# Side-chain replacements in a nanobody designed against an Acidobacteriota integrase

The target is an integrase from Acidobacteriota, or possibly one domain of it.

Target sequence: MPEKRGIQATEEIKAEWSQAYKIYLKAPGDRYDKKKDRTSRIDFVAQEMNLTRKQAKRRIRNFEAWQRNIKKGLVTP

Starting nanobody, numbered sequentially along the chain: EVQLVESGGGLVQPGGSLTLSCAASGSVDGIYYMAWYRQAPGKKRELVAGIFKDGSTLYMDSVKGRFTISRDNAKNSVYLQMNSLRAEDTAVYYCAARLDSGRPPRYWGQGTLVTVSS

This is the structural model for those sequences.
Amino acid sequence: MPEKRGIQATEEIKAEWSQAYKIYLKAPGDRYDKKKDRTSRIDFVAQEMNLTRKQAKRRIRNFEAWQRNIKKGLVTP
Amino acid sequence: EVQLVESGGGLVQPGGSLTLSCAASGSVDGIYYMAWYRQAPGKKRELVAGIFKDGSTLYMDSVKGRFTISRDNAKNSVYLQMNSLRAEDTAVYYCAARLDSGRPPRYWGQGTLVTVSS
Repeated sequence: MPEKRGIQATEEIKAEWSQAYKIYLKAPGDRYDKKKDRTSRIDFVAQEMNLTRKQAKRRIRNFEAWQRNIKKGLVTP
Repeated sequence: EVQLVESGGGLVQPGGSLTLSCAASGSVDGIYYMAWYRQAPGKKRELVAGIFKDGSTLYMDSVKGRFTISRDNAKNSVYLQMNSLRAEDTAVYYCAARLDSGRPPRYWGQGTLVTVSS
């Protein structure tokens, strides 16, 4: 396992997650159907970043997991 | 129904500046988000900068610090101030607007060409 690739991918990957999440927070969502709000925001991210819905969803979920792990003290920022 | 008209494109030297304008007309009260996109030859159209109804902004990392998006609500217009232009900024720039959350379609302008060349 190349250590340099893992370190480099981690910082670049975190940047990709962070950009996606910034867009997610600004996205319009769905003010009338809370069940669709998250999906609507993910679709906005996908459209703005030229990603599939699956790719955008993964970046958002990974950012959220990363932040939870920081709060639990399992990883550093 | 929304119509968008871009202007301000042209030829500029590297390091130069341009201001793009986009005027919206028609059913503009429902516009939630306006943005600039660009498409270089052989590449996908990509977001450059966006501005929401509440005035908050988005920038892609490649233009942050060099480009500024702003809005004039009285004129239903958005502007893109482009500074420190580089050859890689050469593209057709498109204005787009979104009226509602969650779903396409977006309304698009016809585009304005920006060429950065010596």

All structures and binding outcomes here are computed predictions, and experiments might show something different.

## Tyrosine in place of Thr57

The first design puts tyrosine in place of the binder's Thr57, a CDR2 residue that only grazes target Lys26. The replacement is predicted to leave binding about as tight as before. Tyr57 also just grazes Lys26, so the larger ring appears to find no extra surface to cover. The starting nanobody remains the running best.

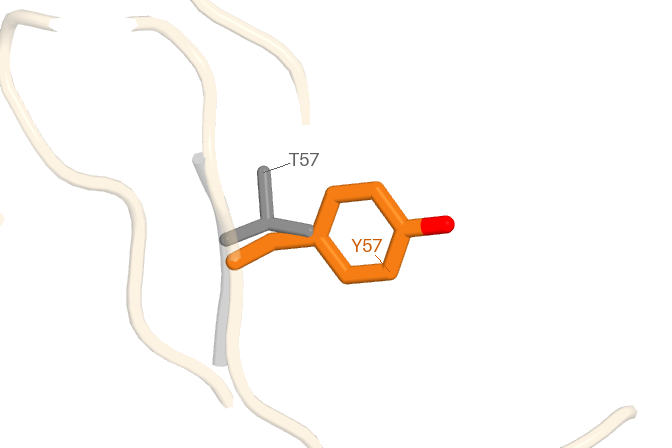
Tyrosine (orange) in place of Thr57 (gray), with no target residue (blue in the other close-ups) near enough to be drawn. Dashes in these pictures mark polar contacts in a single prediction; a bond that most other predictions lack is treated as absent in the text.

## Histidine in place of Tyr33

Histidine takes the place of Tyr33 in CDR1, which rests against target Phe44 and Glu48 and hydrogen-bonds to the latter. This counts as a loss for predicted binding. The variant cannot be placed reliably on the target. The shorter histidine may be unable to cover Phe44 and reach the carboxylate at once, and Tyr33 stays.

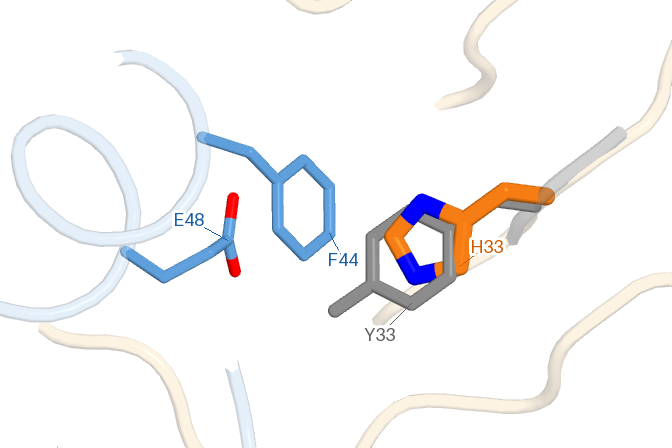
Histidine in place of Tyr33, overlaid on the earlier pose, with target Phe44 and Glu48.

## Asparagine in place of Ser101

In CDR3, asparagine replaces Ser101, which lightly brushes target Pro28 and Arg31. Computed binding comes out about equal to that of the running best. Asn101 makes no lasting contact, suggesting that neither small polar side chain contributes much here. Serine is retained.

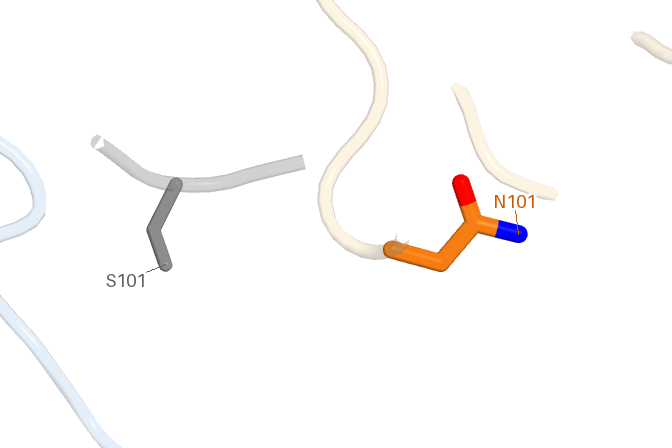
Asparagine in place of Ser101, both in the new pose, with no target residue near enough to be drawn.

## Tyrosine in place of Phe52

This design has tyrosine in place of Phe52, whose ring extends from CDR2 to lie against target Lys26 and Phe44. The binder is expected to hold the target less tightly as a result. No dependable binding arrangement emerges. The only addition is a hydroxyl, which may crowd the site or be buried without a partner, and the replacement is dropped.

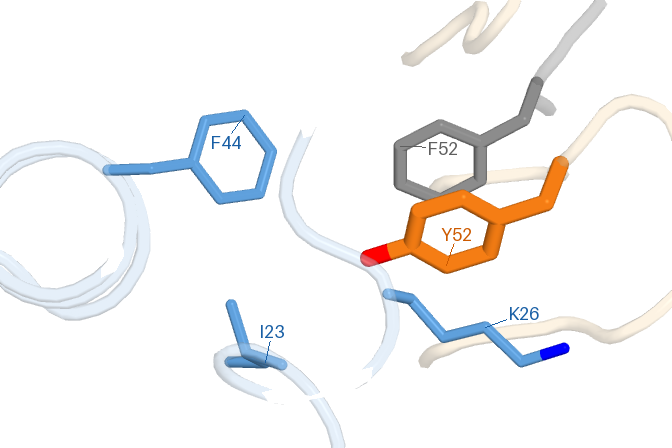
Tyrosine in place of Phe52, with target Ile23, Lys26 and Phe44.

## Arginine in place of Leu58

Arginine replaces Leu58, a CDR2 residue nestled against target Ile23 and Lys26. The prediction is a heavy loss for binding. The variant's position on the target is unresolved, but a long, charged side chain plausibly suits this nonpolar contact poorly, especially beside a lysine. Leu58 stays.

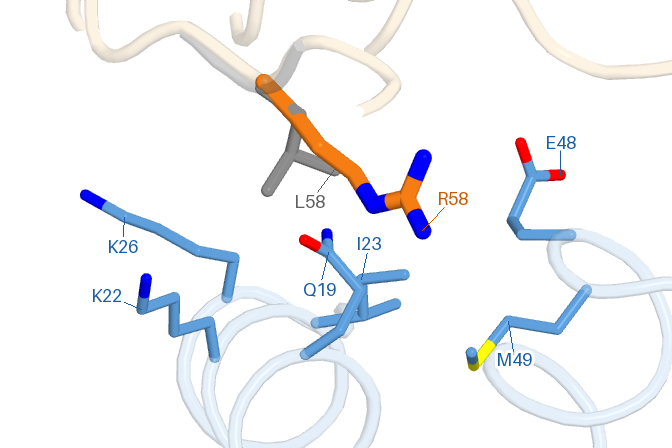
Arginine in place of Leu58, overlaid on the earlier pose, with target residues including Lys22, Ile23 and Lys26.

## Histidine in place of Tyr59

Next along CDR2, histidine stands in for Tyr59, which has only marginal contact with target Gln19. With this replacement, modelled binding is roughly level with the running best. His59 meets Gln19 just as faintly, so the type of ring seems to matter little. The change is not carried forward.

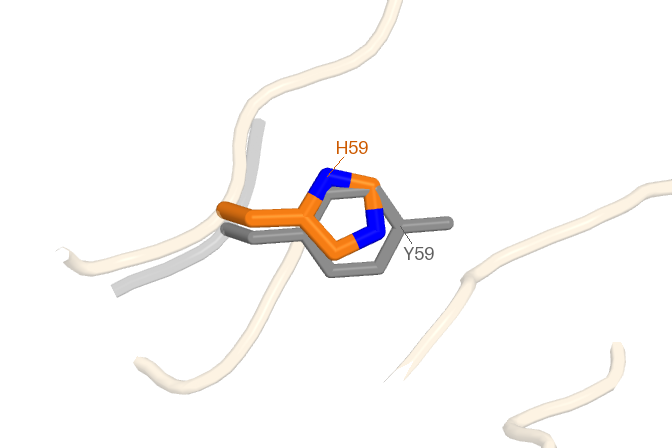
Histidine in place of Tyr59, with no target residue close enough to show.

## Lysine in place of Arg98

Lysine takes the place of Arg98 in CDR3, which lies against target Phe44 and hydrogen-bonds to Gln47. The binder is predicted to hold on about as tightly as before. Lys98 only skims those two residues, which suggests that the shared positive charge matters more than arginine's particular contacts. The running best keeps Arg98.

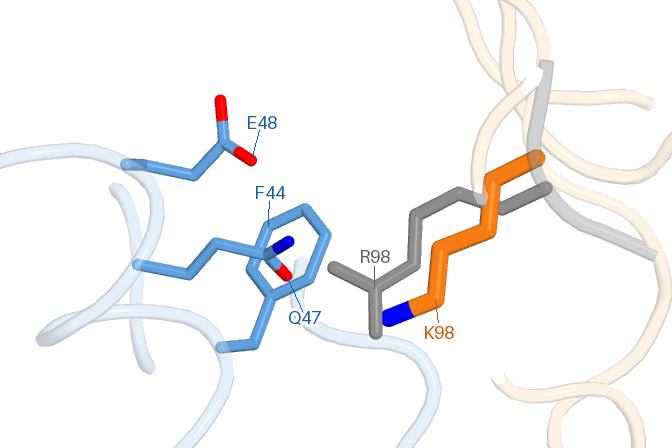
Lysine in place of Arg98, with target Phe44, Gln47 and Glu48.

## Serine in place of Arg98

Here serine replaces the same arginine, the partner of target Phe44 and Gln47. This ranks as a setback for predicted binding. The new contacts are uncertain, but serine has neither the reach nor the charge common to arginine and lysine, a likely reason for the difference. Arg98 is again retained.

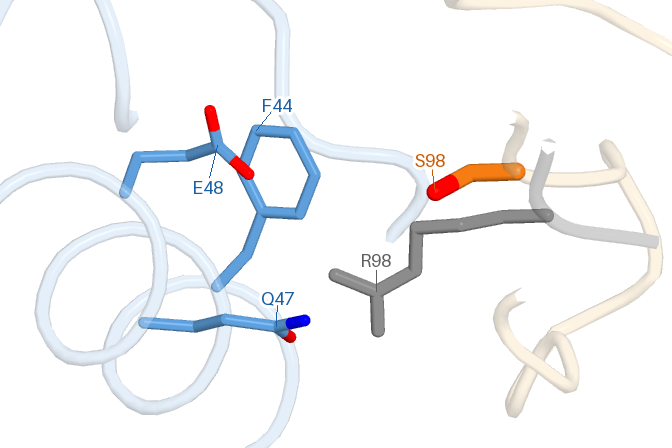
Serine in place of Arg98, with target Phe44, Gln47 and Glu48.

## Glutamine in place of Arg103

This design puts glutamine in place of Arg103, a CDR3 residue with no consistent target contact. Computed binding comes out stronger than for the running best. Gln103 has no consistent partner either, so the contacts do not explain the gain. The design becomes the running best, and Gln103 is carried forward.

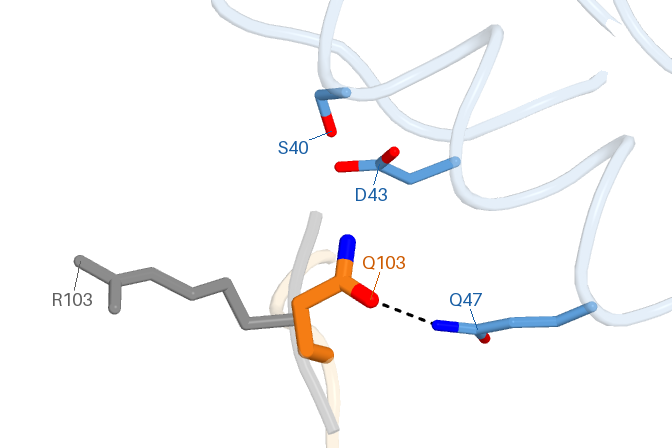
Glutamine in place of Arg103, with target Ser40, Asp43 and Gln47.

## Leucine in place of Arg106

Leucine replaces Arg106 of CDR3, which forms a salt bridge with target Glu48. The change is expected to leave binding much weaker. The variant has no well-defined placement on the target. Leucine cannot pair with a carboxylate, so lost charge compensation at Glu48 is a plausible cause. Arg106 stays.

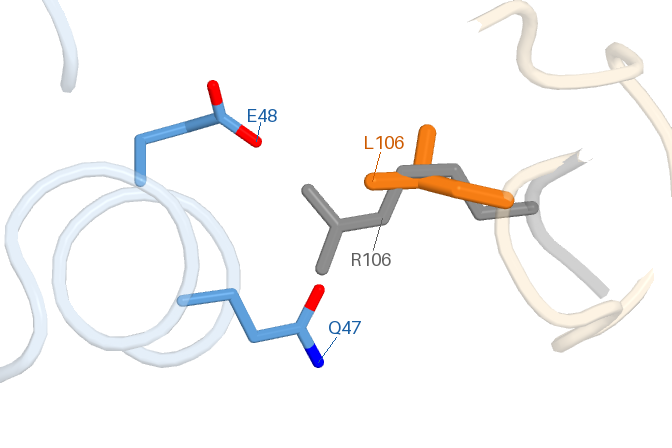
Leucine in place of Arg106, overlaid on the earlier pose, with target Gln47 and Glu48.

## Lysine in place of Tyr33

Lysine takes the place of Tyr33, the CDR1 ring that contacts target Phe44 and hydrogen-bonds to Glu48. This amounts to a large loss in predicted binding, and no trustworthy complex results. Although lysine could in principle pair with Glu48, both it and histidine fall short, suggesting that the site favors tyrosine's combination of a broad ring and a hydroxyl. Tyr33 is kept.

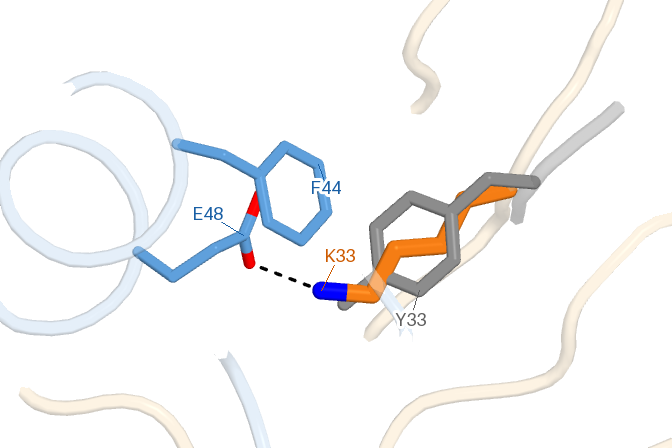
Lysine in place of Tyr33, with target Phe44 and Glu48.

## Phenylalanine in place of Ser101

Phenylalanine replaces Ser101 of CDR3, which in the running best sits against target Pro28. With this replacement, modelled binding comes out far stronger. Phe101 also rests on Pro28, and the neighboring binder residue Gly102 gains a backbone hydrogen bond to target Gln47. Aromatic rings stack well on proline, so the larger nonpolar face probably improves this contact and may steady the loop. The design, carrying Phe101 and Gln103, becomes the running best.

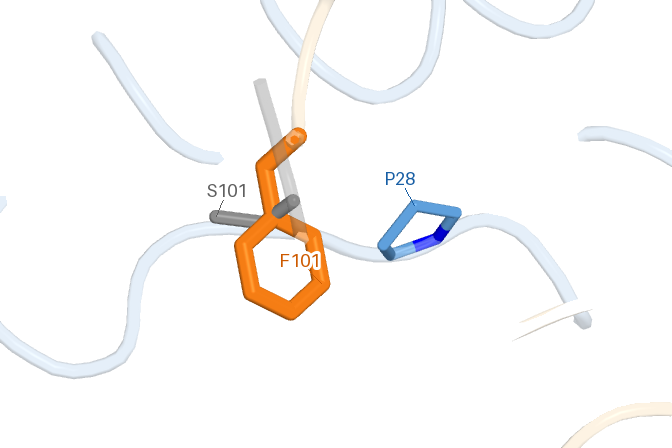
Phenylalanine in place of Ser101, both in the new pose, with target Pro28.

## Isoleucine in place of Phe52

Isoleucine stands in for the binder's Phe52, which now touches target Pro28 as well as Lys26 and Phe44. The binder is predicted to hold the target far less tightly. Its placement is uncertain, but nonpolar character alone seems insufficient, perhaps because a branched side chain cannot span the surface that the flat ring covers. Phe52 stays.

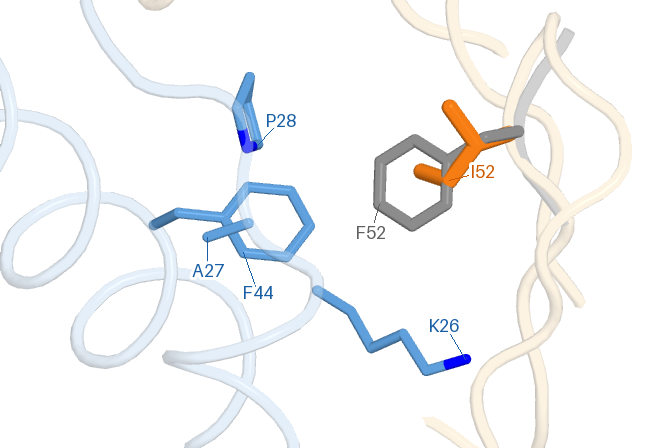
Isoleucine in place of Phe52, overlaid on the earlier pose, with target Lys26, Ala27, Pro28 and Phe44.

## Methionine in place of Arg98

Methionine replaces the binder's Arg98, which in the running best adds a salt bridge with target Glu48 to its contacts with Phe44 and Gln47. This is a major setback for computed binding. The binder sits differently on the target, and Met98 keeps the Phe44 contact but neither polar interaction. Together with the earlier lysine and serine designs, this suggests that length is not enough without a positive charge. The replacement is dropped.

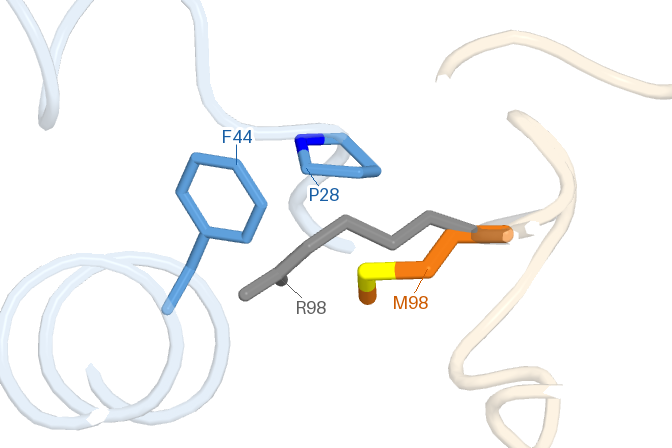
Methionine in place of Arg98, both in the new pose, with target Pro28 and Phe44.

## Valine in place of Phe52

This design has valine in place of Phe52, the CDR2 ring spanning target Lys26, Pro28 and Phe44. Predicted binding comes out far weaker than for the running best. Val52 reaches only Lys26, and the binder shifts. Its Thr57 and Asp61 lose backbone hydrogen bonds to target Lys26 and Gln19, respectively, and its Leu58 leaves Phe44, although Phe101 picks up contact with target Arg31. Phe52 appears to position the surrounding interface and is retained.

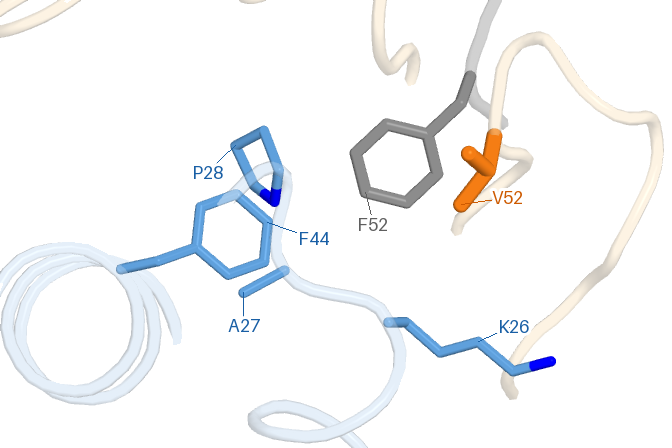
Valine in place of Phe52, with target Lys26, Ala27, Pro28 and Phe44.

## Asparagine in place of Phe52

Asparagine replaces the same phenylalanine, amid target Lys26, Pro28 and Phe44. The change is expected to loosen binding greatly. No reliable arrangement is found, but a small polar amide is probably a poor match for this largely nonpolar patch. The running best is unchanged.

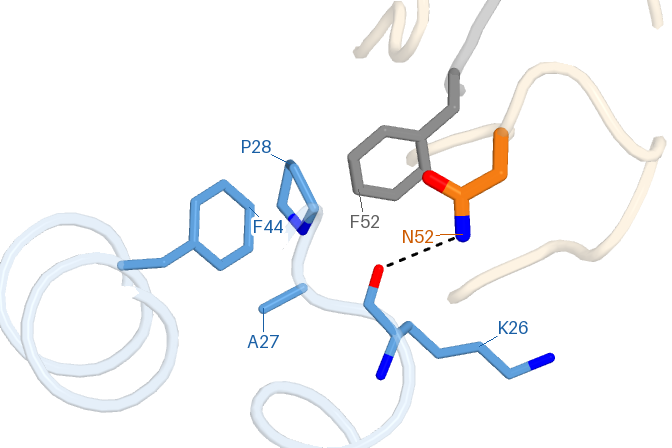
Asparagine in place of Phe52, with target Lys26, Ala27, Pro28 and Phe44.

## Glutamate in place of Leu58

Glutamate takes the place of Leu58 in CDR2, which now lies against target Lys26 and Phe44. This counts as a severe loss for modelled binding, and the new contacts cannot be assigned. Since arginine also fares badly here, the likely problem is burying a charge of either sign, even with Lys26 nearby as a possible partner for glutamate. Leu58 stays.

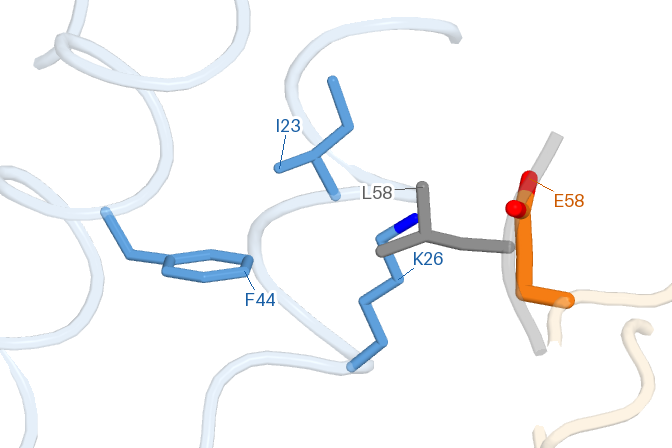
Glutamate in place of Leu58, with target Ile23, Lys26 and Phe44.

## Glutamate in place of Phe101

Glutamate replaces Phe101, the CDR3 ring resting on target Pro28. Computed binding comes out far below that of the running best. The variant has no clear position on the target. Proline's ring offers a carboxylate no partner, so trading nonpolar contact for a charge probably accounts for the drop. Phe101 is kept.

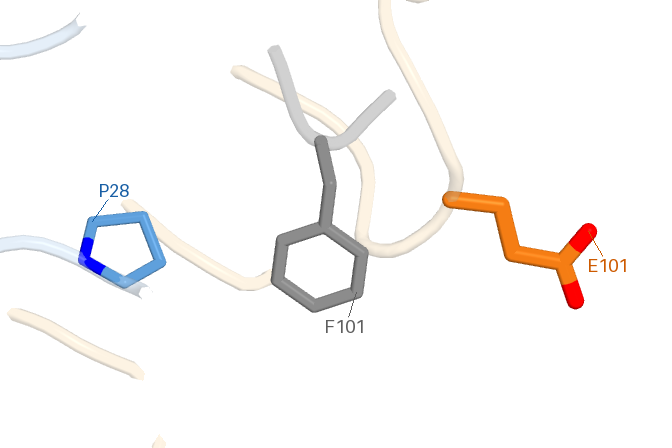
Glutamate in place of Phe101, overlaid on the earlier pose, with target Pro28.

## The best design and what the target favors

The best design overall has phenylalanine in place of Ser101 and glutamine in place of Arg103. It is predicted to bind far better than the starting nanobody, with moderate confidence in the modelled interface.

Final sequence: EVQLVESGGGLVQPGGSLTLSCAASGSVDGIYYMAWYRQAPGKKRELVAGIFKDGSTLYMDSVKGRFTISRDNAKNSVYLQMNSLRAEDTAVYYCAARLDFGQPPRYWGQGTLVTVSS

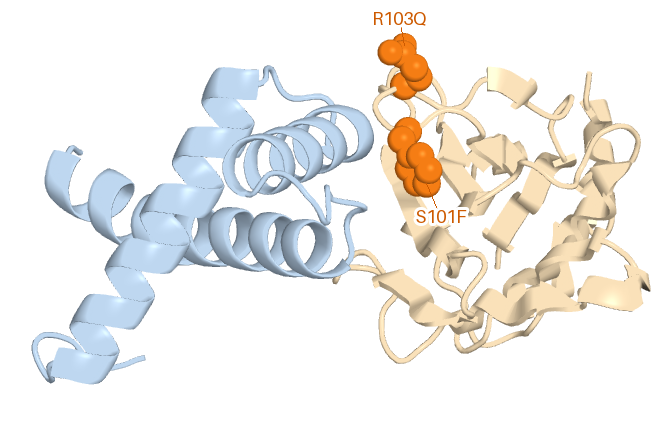
The whole final complex, with the target pale blue, the binder pale orange, and binder Phe101 and Gln103 as orange spheres.

The predictions favor nonpolar cover for the target patch formed by Lys26, Pro28 and Phe44. On the binder, this means phenylalanine at 52, leucine at 58 and phenylalanine at 101. Position 52 appears especially exacting, since smaller side chains and even an added hydroxyl weaken predicted binding. Charge of either sign at 58 and an acidic residue at 101 are also disfavored.

Around target Gln47 and Glu48, the predictions favor hydrogen-bond donors and positive charge: tyrosine at binder position 33, arginine or lysine at 98, and arginine at 106, although the Arg106 salt bridge is not among the final modelled contacts. Glutamine is preferred to arginine at 103 for no evident structural reason. Positions 57 and 59, which hydrogen-bond through the backbone in the final complex, each tolerate the one replacement tried, while framework contacts such as those of binder Tyr37 and Leu47 with Glu48 remain untested. On these predictions, the changes to avoid are removing the rings at 33 and 52, placing charge on the nonpolar patch, and stripping the positive charges from 98 and 106.